Design review: a nanobody against a DUF6429 family protein

The target was a DUF6429 family protein from a Streptococcus strain, and the sequence used here may be only one domain of it. Target sequence: MVKRSAEQAQLDLTLALMYLNRFRERLPKSWGDVKAPYQSWKDYDFDVINQLDEDALIYQSSHRAKYITLTEDGIARAKAILSELEIEDFDF

The binder was a nanobody (VHH) of 122 residues, numbered sequentially along the chain shown. Starting design: QVQLQESGGGLVQAGGSLRLSCAASGRTALILVMGWFRQAPGKEREFVAAVNKINGTTYNADSVKGRFTISRDNAKNTVSLQMNSLKPEDTAVYYCAANAPDGDDGGTRDYWGQGTQVTVSS

Co-folded model of the target and the binder:
Amino acid sequence: MVKRSAEQAQLDLTLALMYLNRFRERLPKSWGDVKAPYQSWKDYDFDVINQLDEDALIYQSSHRAKYITLTEDGIARAKAILSELEIEDFDF
Amino acid sequence: QVQLQESGGGLVQAGGSLRLSCAASGRTALILVMGWFRQAPGKEREFVAAVNKINGTTYNADSVKGRFTISRDNAKNTVSLQMNSLKPEDTAVYYCAANAPDGDDGGTRDYWGQGTQVTVSS
Repeated sequence: MVKRSAEQAQLDLTLALMYLNRFRERLPKSWGDVKAPYQSWKDYDFDVINQLDEDALIYQSSHRAKYITLTEDGIARAKAILSELEIEDFDF
Repeated sequence: QVQLQESGGGLVQAGGSLRLSCAASGRTALILVMGWFRQAPGKEREFVAAVNKINGTTYNADSVKGRFTISRDNAKNTVSLQMNSLKPEDTAVYYCAANAPDGDDGGTRDYWGQGTQVTVSS
């Protein structure tokens, strides 16, 4: 078995937590049933957030923003991590 | 800040087709959804179609389902609206719209283009 480094584990587990705690902003009523992309609150290590952003797994609108947006690659990576850990995925 | 520029409007006979295009510029990575609204004379602006910029899911108002198709080109920051089987009732000013964050605290706002006229004659 190949162990991942503590640094890589911190990135992976943080991304997985962002996915598990994801939400969608409610758009104005004029947009009707349109669903916004998934976002997550930015309650994690600043260096981890910046690395996930550099890796295009999340997007942050600014360093001061209280949230991030999950990218398609970020969601796919998070799902792979959940599967590897045998954690049940879910939809809202 | 996000800026939106529409093109492709014009005059067309009933049953005809038009393709509208909207180019986004500025901080386009902020955009969550993009879409089209329209406003006919004497009516309120109404939703036509939208796309989720991240996963590509599309949405259409019931009045245009089966006739209008929204598509995106994220590399060019462009969305298009293919309008087929046009009816006189489709006559309106068509506005490109985007919803994007407006600050650090999770709020968003809508950004609008200047509009392009579509006129469908009998």

The site on the target had two characters. One part was largely hydrophobic, built around the target's W31 with L27, V34 and P37 nearby. The other was more polar, with the target's E25, Q39, S61, S62, R64 and K66 lying around Y67. In the starting design, the binder's V33, F37, F47, A50, A97 and N99 lay against W31, while N52 and Y59 hydrogen-bonded to the backbone of the target's K35. At the polar part, the binder's D104 and D105 formed salt bridges with R64 and K66, and P101 rested on Y67.

Everything reported here, the structures and the effects on binding alike, was computed by predicting each complex and scoring its interface; none of it was measured. Each variant was compared with the running best, which at first was the starting design.

The first variant joined three mutations, N55S + P101R + D105T. Regarding the target, it was predicted to be a better binder than the running best, and it took that place. In CDR2, residue 55 only grazed the target's E72 before and after. In CDR3, P101 had rested on Y67; R101 kept that contact, formed a salt bridge with E25 and hydrogen-bonded to Q39. D105 gave up its salt bridge with K66, though T105 still lay against that lysine. A positive side chain beside the negative E25 probably helped, but the three mutations were not separated.

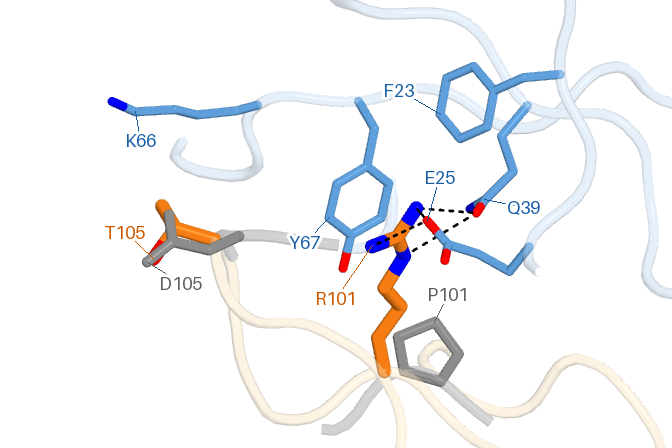
P101R and D105T in the binder, old side chains gray and new ones orange, with the target's F23, E25, Q39, K66 and Y67 in blue. Dashes in these pictures mark polar contacts in a single prediction; only those that persist from model to model count as bonds in the text.

Next came A50W + G103V. Basically, this pair was predicted to push binding sharply downward, and the running best stayed as it was. A50, in CDR2, had sat against the target's W31 and V34, and the backbone of G103 in CDR3 had hydrogen-bonded to Y67. The model could not place this variant reliably, so its new contacts cannot be read. The bulk of tryptophan may have been too much where alanine had fitted, but G103V could equally have been at fault.

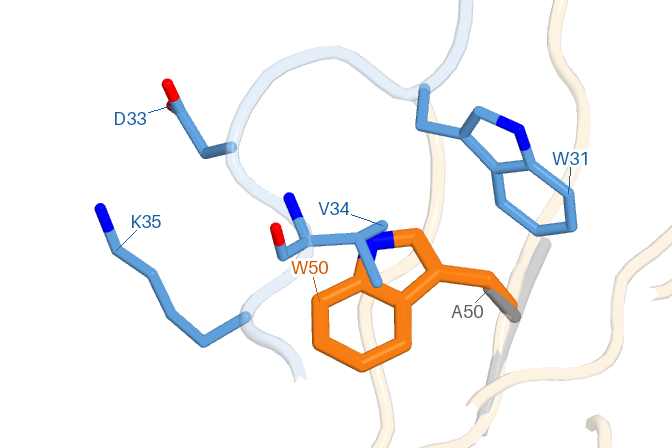
A50W laid onto the earlier design's pose, near the target's W31, D33, V34 and K35.

The following variant carried L30G + G103D. With it, binding was expected to come out stronger than for the running best, and both mutations were carried forward. Residue 30, in CDR1, made only slight contact with the target's S61 and Y67 as leucine and as glycine. The larger change was in CDR3, where D103 hydrogen-bonded to S61, S62 and Y67 and lay against A65. The neighboring D104 lost its hydrogen bond to S62 in the process. An acidic side chain suits a patch of hydroxyl groups, which is a likely reason for the gain, although L30G was not tested apart.

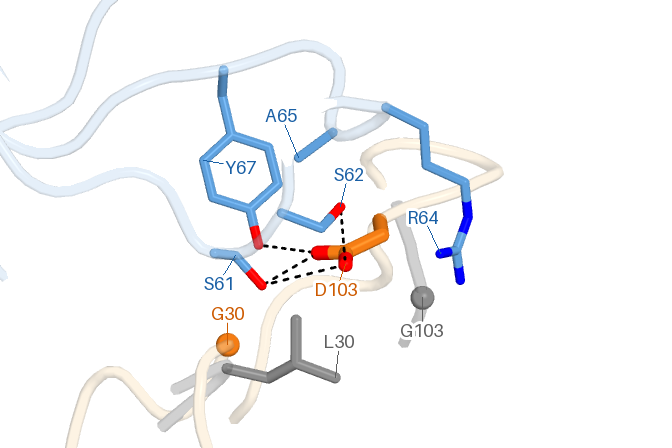
L30G and G103D, with the target's S61, S62, R64, A65 and Y67.

N52Q was a single mutation in CDR2. From what the model said, it likely diminished binding, and it was dropped. Q52 kept both contacts of N52, the hydrogen bond to the backbone of the target's K35 and the packing against P37. Nearby, however, the binder's I54 moved off P37 and T69 and onto Y59. Glutamine is longer than asparagine by one carbon, and that extra length may have disturbed the surroundings.

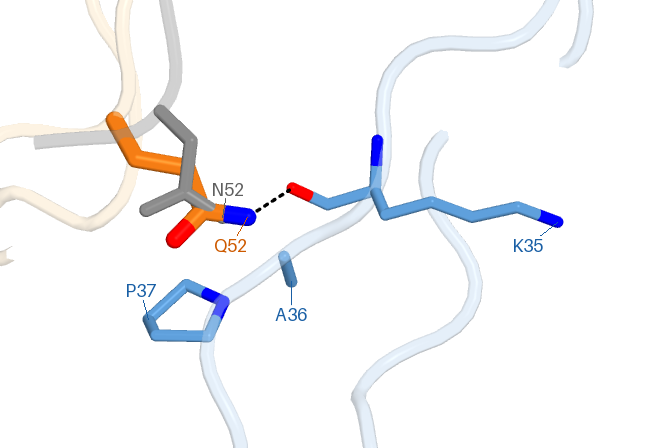
N52Q, with the target's K35, A36 and P37.

It was through V33W alone that the binder was modified next, and its modelled affinity for the target fell steeply. The mutation was not kept. V33, in CDR1, had nestled among the target's L27, W31 and V34. With tryptophan there, the model gave no trustworthy placement, so no replacement contacts can be described. The simplest inference is one of size: the space that held valine may not have held a much larger ring system.

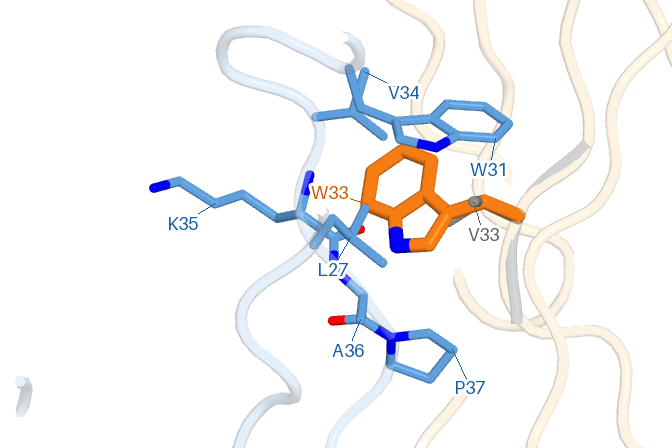
V33W laid onto the earlier design's pose, with the target's L27, W31, V34, K35, A36 and P37.

Regarding the target, the A29G variant was predicted to be a better binder than the running best, and it became the new one. A29, in CDR1, had touched the target's S61 with its side chain and hydrogen-bonded to Y59 through its backbone. G29 lost the first contact and kept the second, while the backbone of the adjacent G30 gained a hydrogen bond to S61. Removing the methyl group may have let this stretch of backbone settle closer. As a lone mutation, A29G can take the credit.

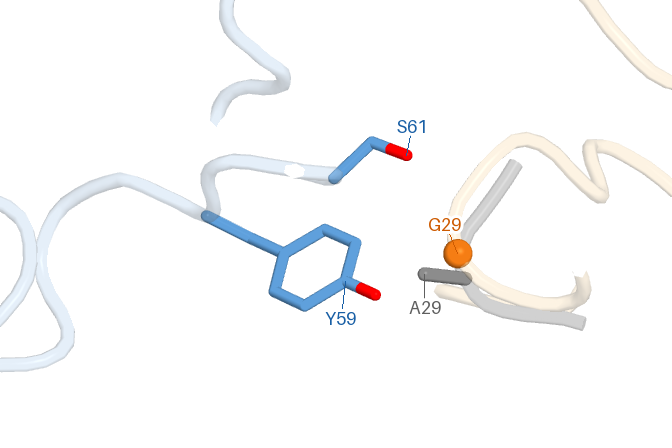
A29G, with the target's Y59 and S61.

D102I + D103W changed two adjacent CDR3 residues. Basically, the pair was predicted to push binding far downward, and the running best was retained. D102 had only brushed Y67, and I102 held no lasting contact. D103 had hydrogen-bonded to S61, S62 and Y67, with a further bond between its backbone and that of K66; W103 kept only the packing against A65. The large, mostly nonpolar side chain probably could not replace aspartate's polar contacts, though the share owed to D102I is unknown.

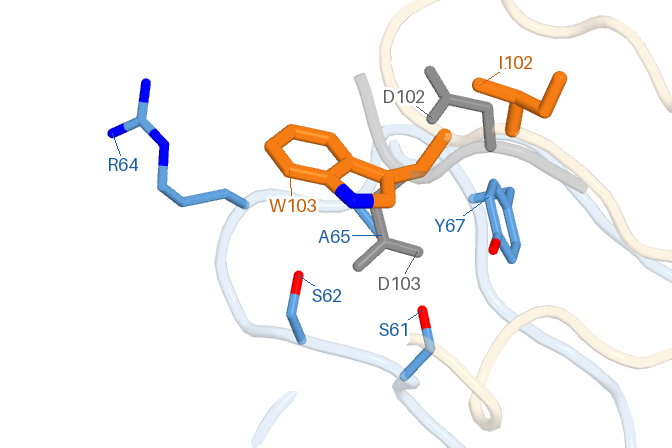
D102I and D103W, with the target's S61, S62, R64, A65 and Y67.

The next variant combined L32Y + R101Y + D110S. With these, binding was predicted to come out weaker than for the running best, and none was kept. Y32 still lay against the target's A36 and P37, but touched L27 instead of E25. Y101 lost the salt bridge with E25, though it packed against E25, Q39 and Y67. D110 had hydrogen-bonded to W31, and S110 made no steady contact. Loss of the positive charge facing E25 is a plausible cause, but the three effects cannot be told apart.

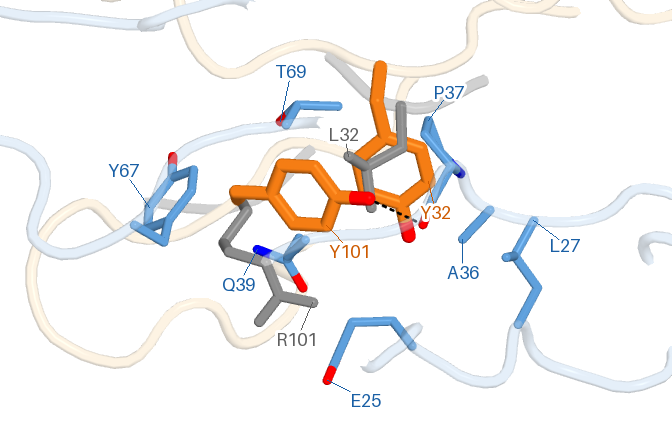
L32Y and R101Y, with the target's E25, L27, A36, P37, Q39, Y67 and T69.

G35W + Y59S came next. From what the model said, the pair likely had no real effect on binding, and it was not adopted. W35, in CDR1, gained packing against the target's L27 and W31 and a hydrogen bond to the backbone of W31, where G35 had scarcely made contact. In CDR2, Y59 had packed on D33 and V34 and bonded to the backbone of K35; S59 bonded to D33 instead and still touched V34. The gains and losses may have offset each other.

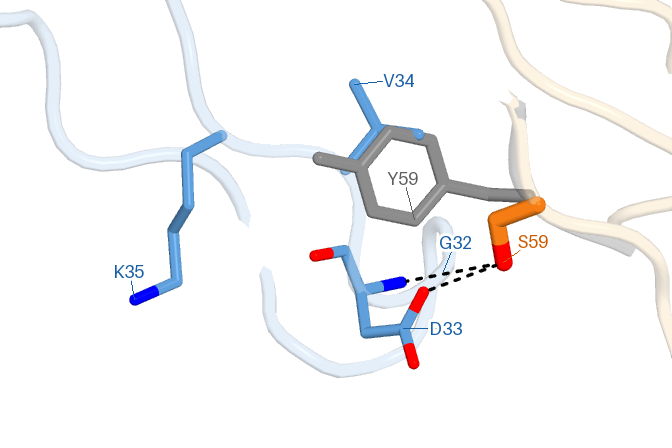
Y59S, with the target's G32, D33, V34 and K35.

It was through R27K that the binder was modified next, and its predicted affinity for the target held about steady. The running best was left unchanged. R27, in CDR1, sat near the target's R64, two like charges with nothing obvious to gain from each other. K27 made no lasting contact. Lysine keeps the positive charge, and since the arginine was not making a favorable contact, little was probably at stake.

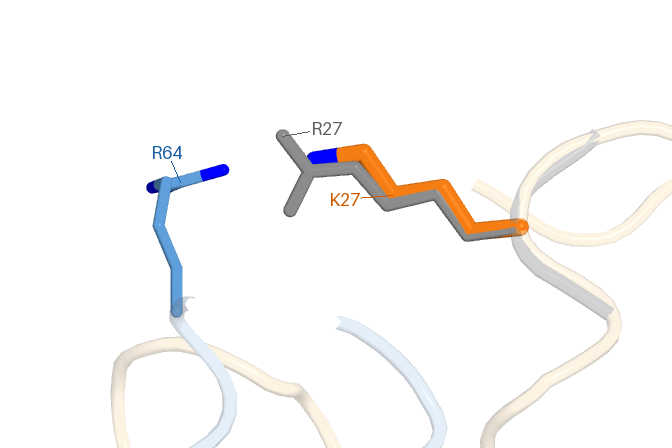
R27K, with the target's R64.

Regarding the target, the D102E variant was predicted to be a worse binder than the running best, and it was set aside. D102 had barely met Y67, and E102 did not hold even that. Around it, R101 shifted from F23 toward E25, D104 picked up contacts with S62 and R64, and the backbone bond from G30 to S61 disappeared. The negative charge was preserved, so charge alone does not account for the drop, and the mixed contacts give no clear reason.

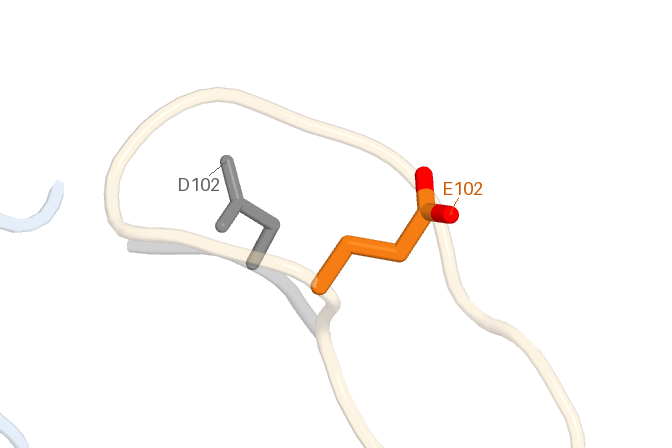
D102E in CDR3, where no target residue is close enough to be drawn.

A98V enlarged a small CDR3 side chain. Basically, it was predicted to push binding nowhere, and the running best stood. Both alanine and valine touched the target's W31 only lightly, while the binder's D110 gained some packing against the same tryptophan. Valine is larger, but still small and nonpolar, which may be why the position accepted it.

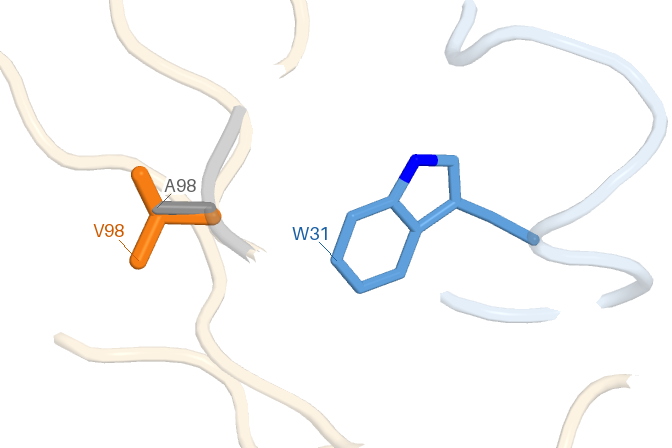
A98V, with the target's W31.

The next variant carried G35R + Y59Q + D103N. With these, binding was expected to come out far weaker than for the running best, and all three were discarded. On paper the contacts looked healthy: R35 packed on the target's W31 and bonded to its backbone, Q59 bonded to the backbones of D33 and V34, and N103 kept every contact of D103. The backbone bond from G30 to S61 was lost, as was the touch of L32 on E25. Those losses look small beside so large a drop, which the contacts do not really explain.

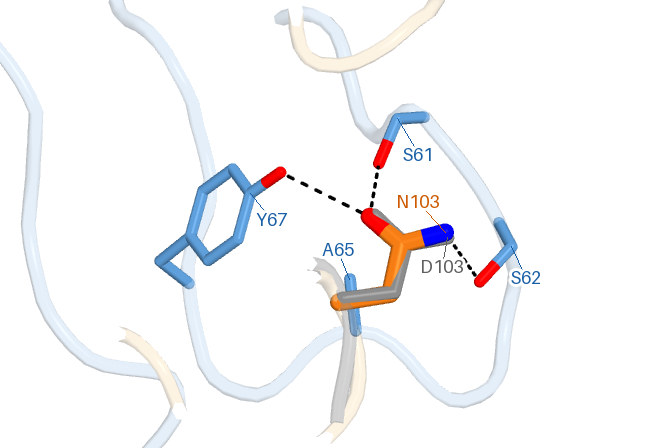
D103N, with the target's S61, S62, A65 and Y67.

D104Y + G106L + D110L placed three larger or less polar side chains in CDR3. From what the model said, the set likely diminished binding, and it was not carried forward. D104 had formed a salt bridge with R64 and a backbone hydrogen bond to K66; Y104 merely lay against K66. L106 gained packing on W41, and L110 exchanged the hydrogen bond of D110 to W31 for packing on it. Losing a negative charge opposite R64 probably hurt, but no single mutation was isolated.

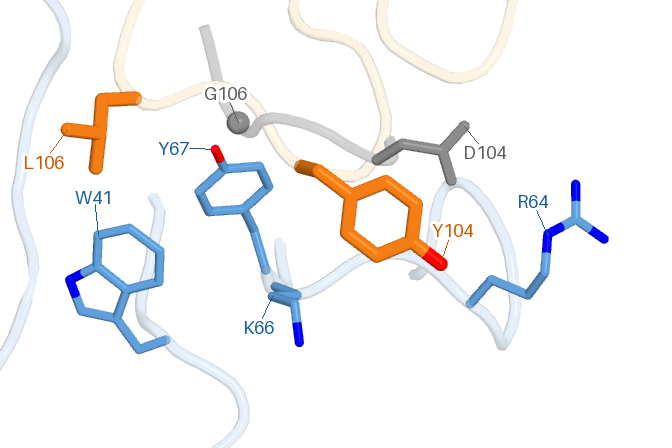
D104Y and G106L, with the target's W41, R64, K66 and Y67.

It was through D102Y that the binder was modified next, and its modelled affinity for the target fell. The running best was kept. As with glutamate at this position, tyrosine had no steady contact with the target, the bond from G30 to S61 vanished, and R101 moved from F23 toward E25. D104 meanwhile gained packing on R64 and A65. Residue 102 evidently mattered to the prediction, but its direct contacts do not show why.

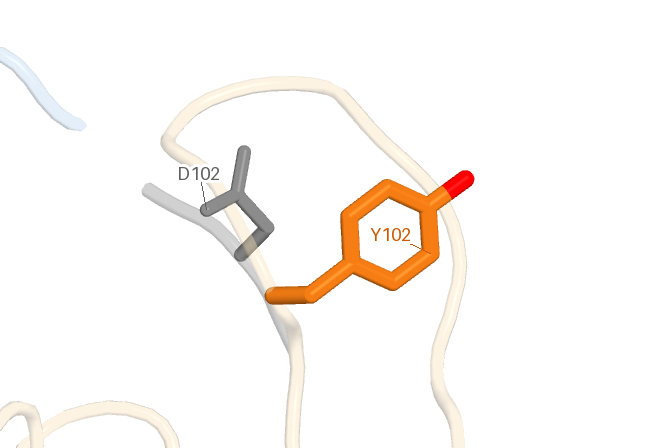
D102Y in CDR3, where no target residue is close enough to be drawn.

Regarding the target, the R101I variant was predicted to be a far worse binder than the running best, so R101 remained. That arginine had packed against F23, Q39, W41 and Y67, formed a salt bridge with E25, and hydrogen-bonded to Q39, with its backbone bonded to Y67. I101 only skimmed Q39, S61 and T69. Isoleucine has neither the charge to pair with E25 nor the polar group to bond with Q39, which fits the size of the fall. Here the mutation stood alone, so the effect belongs to it.

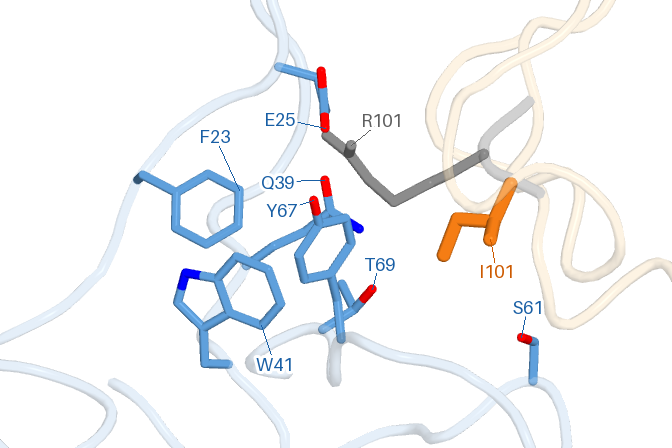
R101I, with the target's F23, E25, Q39, W41, S61, Y67 and T69.

R27D + V33E + G106I followed. Basically, the trio was predicted to push binding far downward, and the running best was unchanged. D27 and I106 made no steady contact with the target. E33 still touched W31 and V34 but lost L27. A charged side chain is a poor match for these mainly hydrophobic neighbors, so V33E may have contributed, but its share cannot be separated from the others.

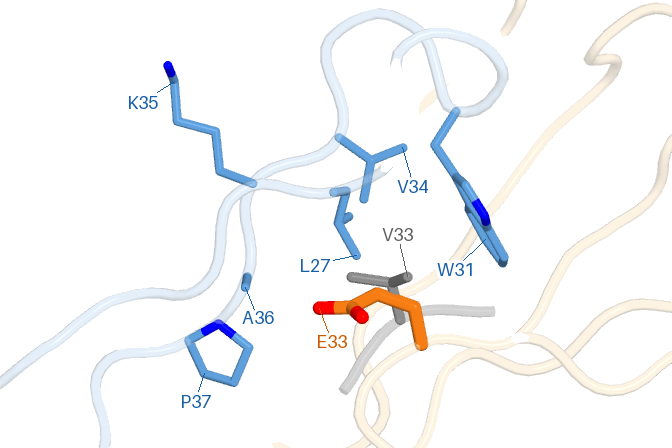
V33E, with the target's L27, W31, V34, K35, A36 and P37.

The next variant carried S55H + A97V + G106H. With it, binding was predicted to come out far weaker than for the running best, and it was rejected. H55 packed on the target's P37 and E72, more than S55 had managed, and V97 still lay against W31. H106 made no lasting contact. Elsewhere, D103 lost its hydrogen bond to S61, as did the backbone of G30. The contacts offer no convincing reason for so large a drop.

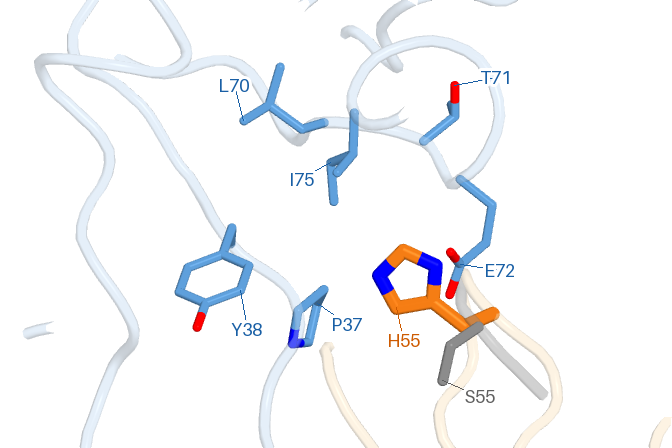
S55H, with the target's P37, Y38, L70, T71, E72 and I75.

R101S + D103N changed two CDR3 residues together. From what the model said, the pair likely diminished binding severely, and neither mutation was kept. S101 retained only a hydrogen bond to Q39, and N103 only one to S62. The salt bridge between D104 and R64 also disappeared. Serine is short and uncharged, so it could not stand in for the arginine that had paired with E25, though D103N may have added to the loss.

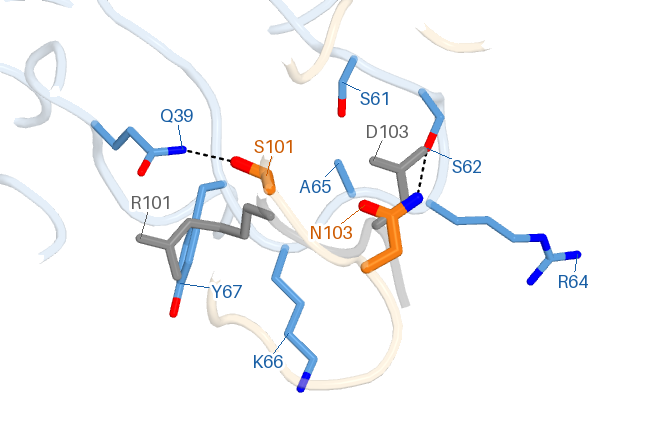
R101S and D103N, with the target's Q39, S61, S62, R64, A65, K66 and Y67.

The overall best was therefore the variant that had stood since A29G, carrying A29G + L30G + N55S + P101R + G103D + D105T. It was predicted to bind far better than the starting design. Final design: QVQLQESGGGLVQAGGSLRLSCAASGRTGGILVMGWFRQAPGKEREFVAAVNKISGTTYNADSVKGRFTISRDNAKNTVSLQMNSLKPEDTAVYYCAANARDDDTGGTRDYWGQGTQVTVSS

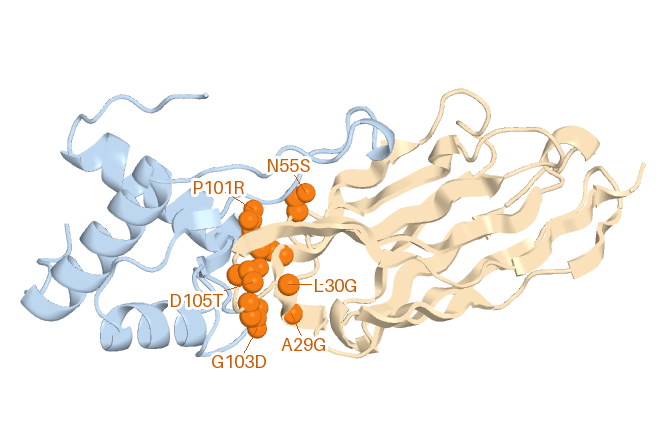
The whole final complex, target pale blue and binder pale orange, with the side chains that differ from the starting design as orange spheres.

What this target wanted, as far as the predictions go, was a polar, charged CDR3 beside a compact hydrophobic face. At position 101 they favored arginine, placed to pair with the target's E25 and bond to Q39. Isoleucine alone was far worse, and the variants with tyrosine or serine also lost ground. At 103 and 104 they favored aspartate, facing S61, S62 and R64. Every later variant that replaced either residue fell, but always alongside other mutations, so that lesson is less certain. Aspartate was also preferred at 102, where glutamate and tyrosine each did worse alone, for reasons the contacts left open.

Against the target's W31 and V34, the predictions favored small nonpolar side chains: valine at 33, where tryptophan alone was far worse, and probably alanine at 50. F37 and F47 supported the same face and were never varied. Asparagine at 52 was better than the slightly longer glutamine. In CDR1, glycine was favored over alanine at 29, and glycine at 30 arrived in a winning pair without being tested alone.

Some positions were forgiving. R27K and A98V changed little, as did G35W + Y59S together. Positions 32, 55, 97, 106 and 110 were altered only in combination, so their own preferences remain unsettled. For the next design, the predictions favor keeping the charges at 101, 103 and 104, avoiding bulk at 33 and probably at 50, and testing the combined mutations one at a time.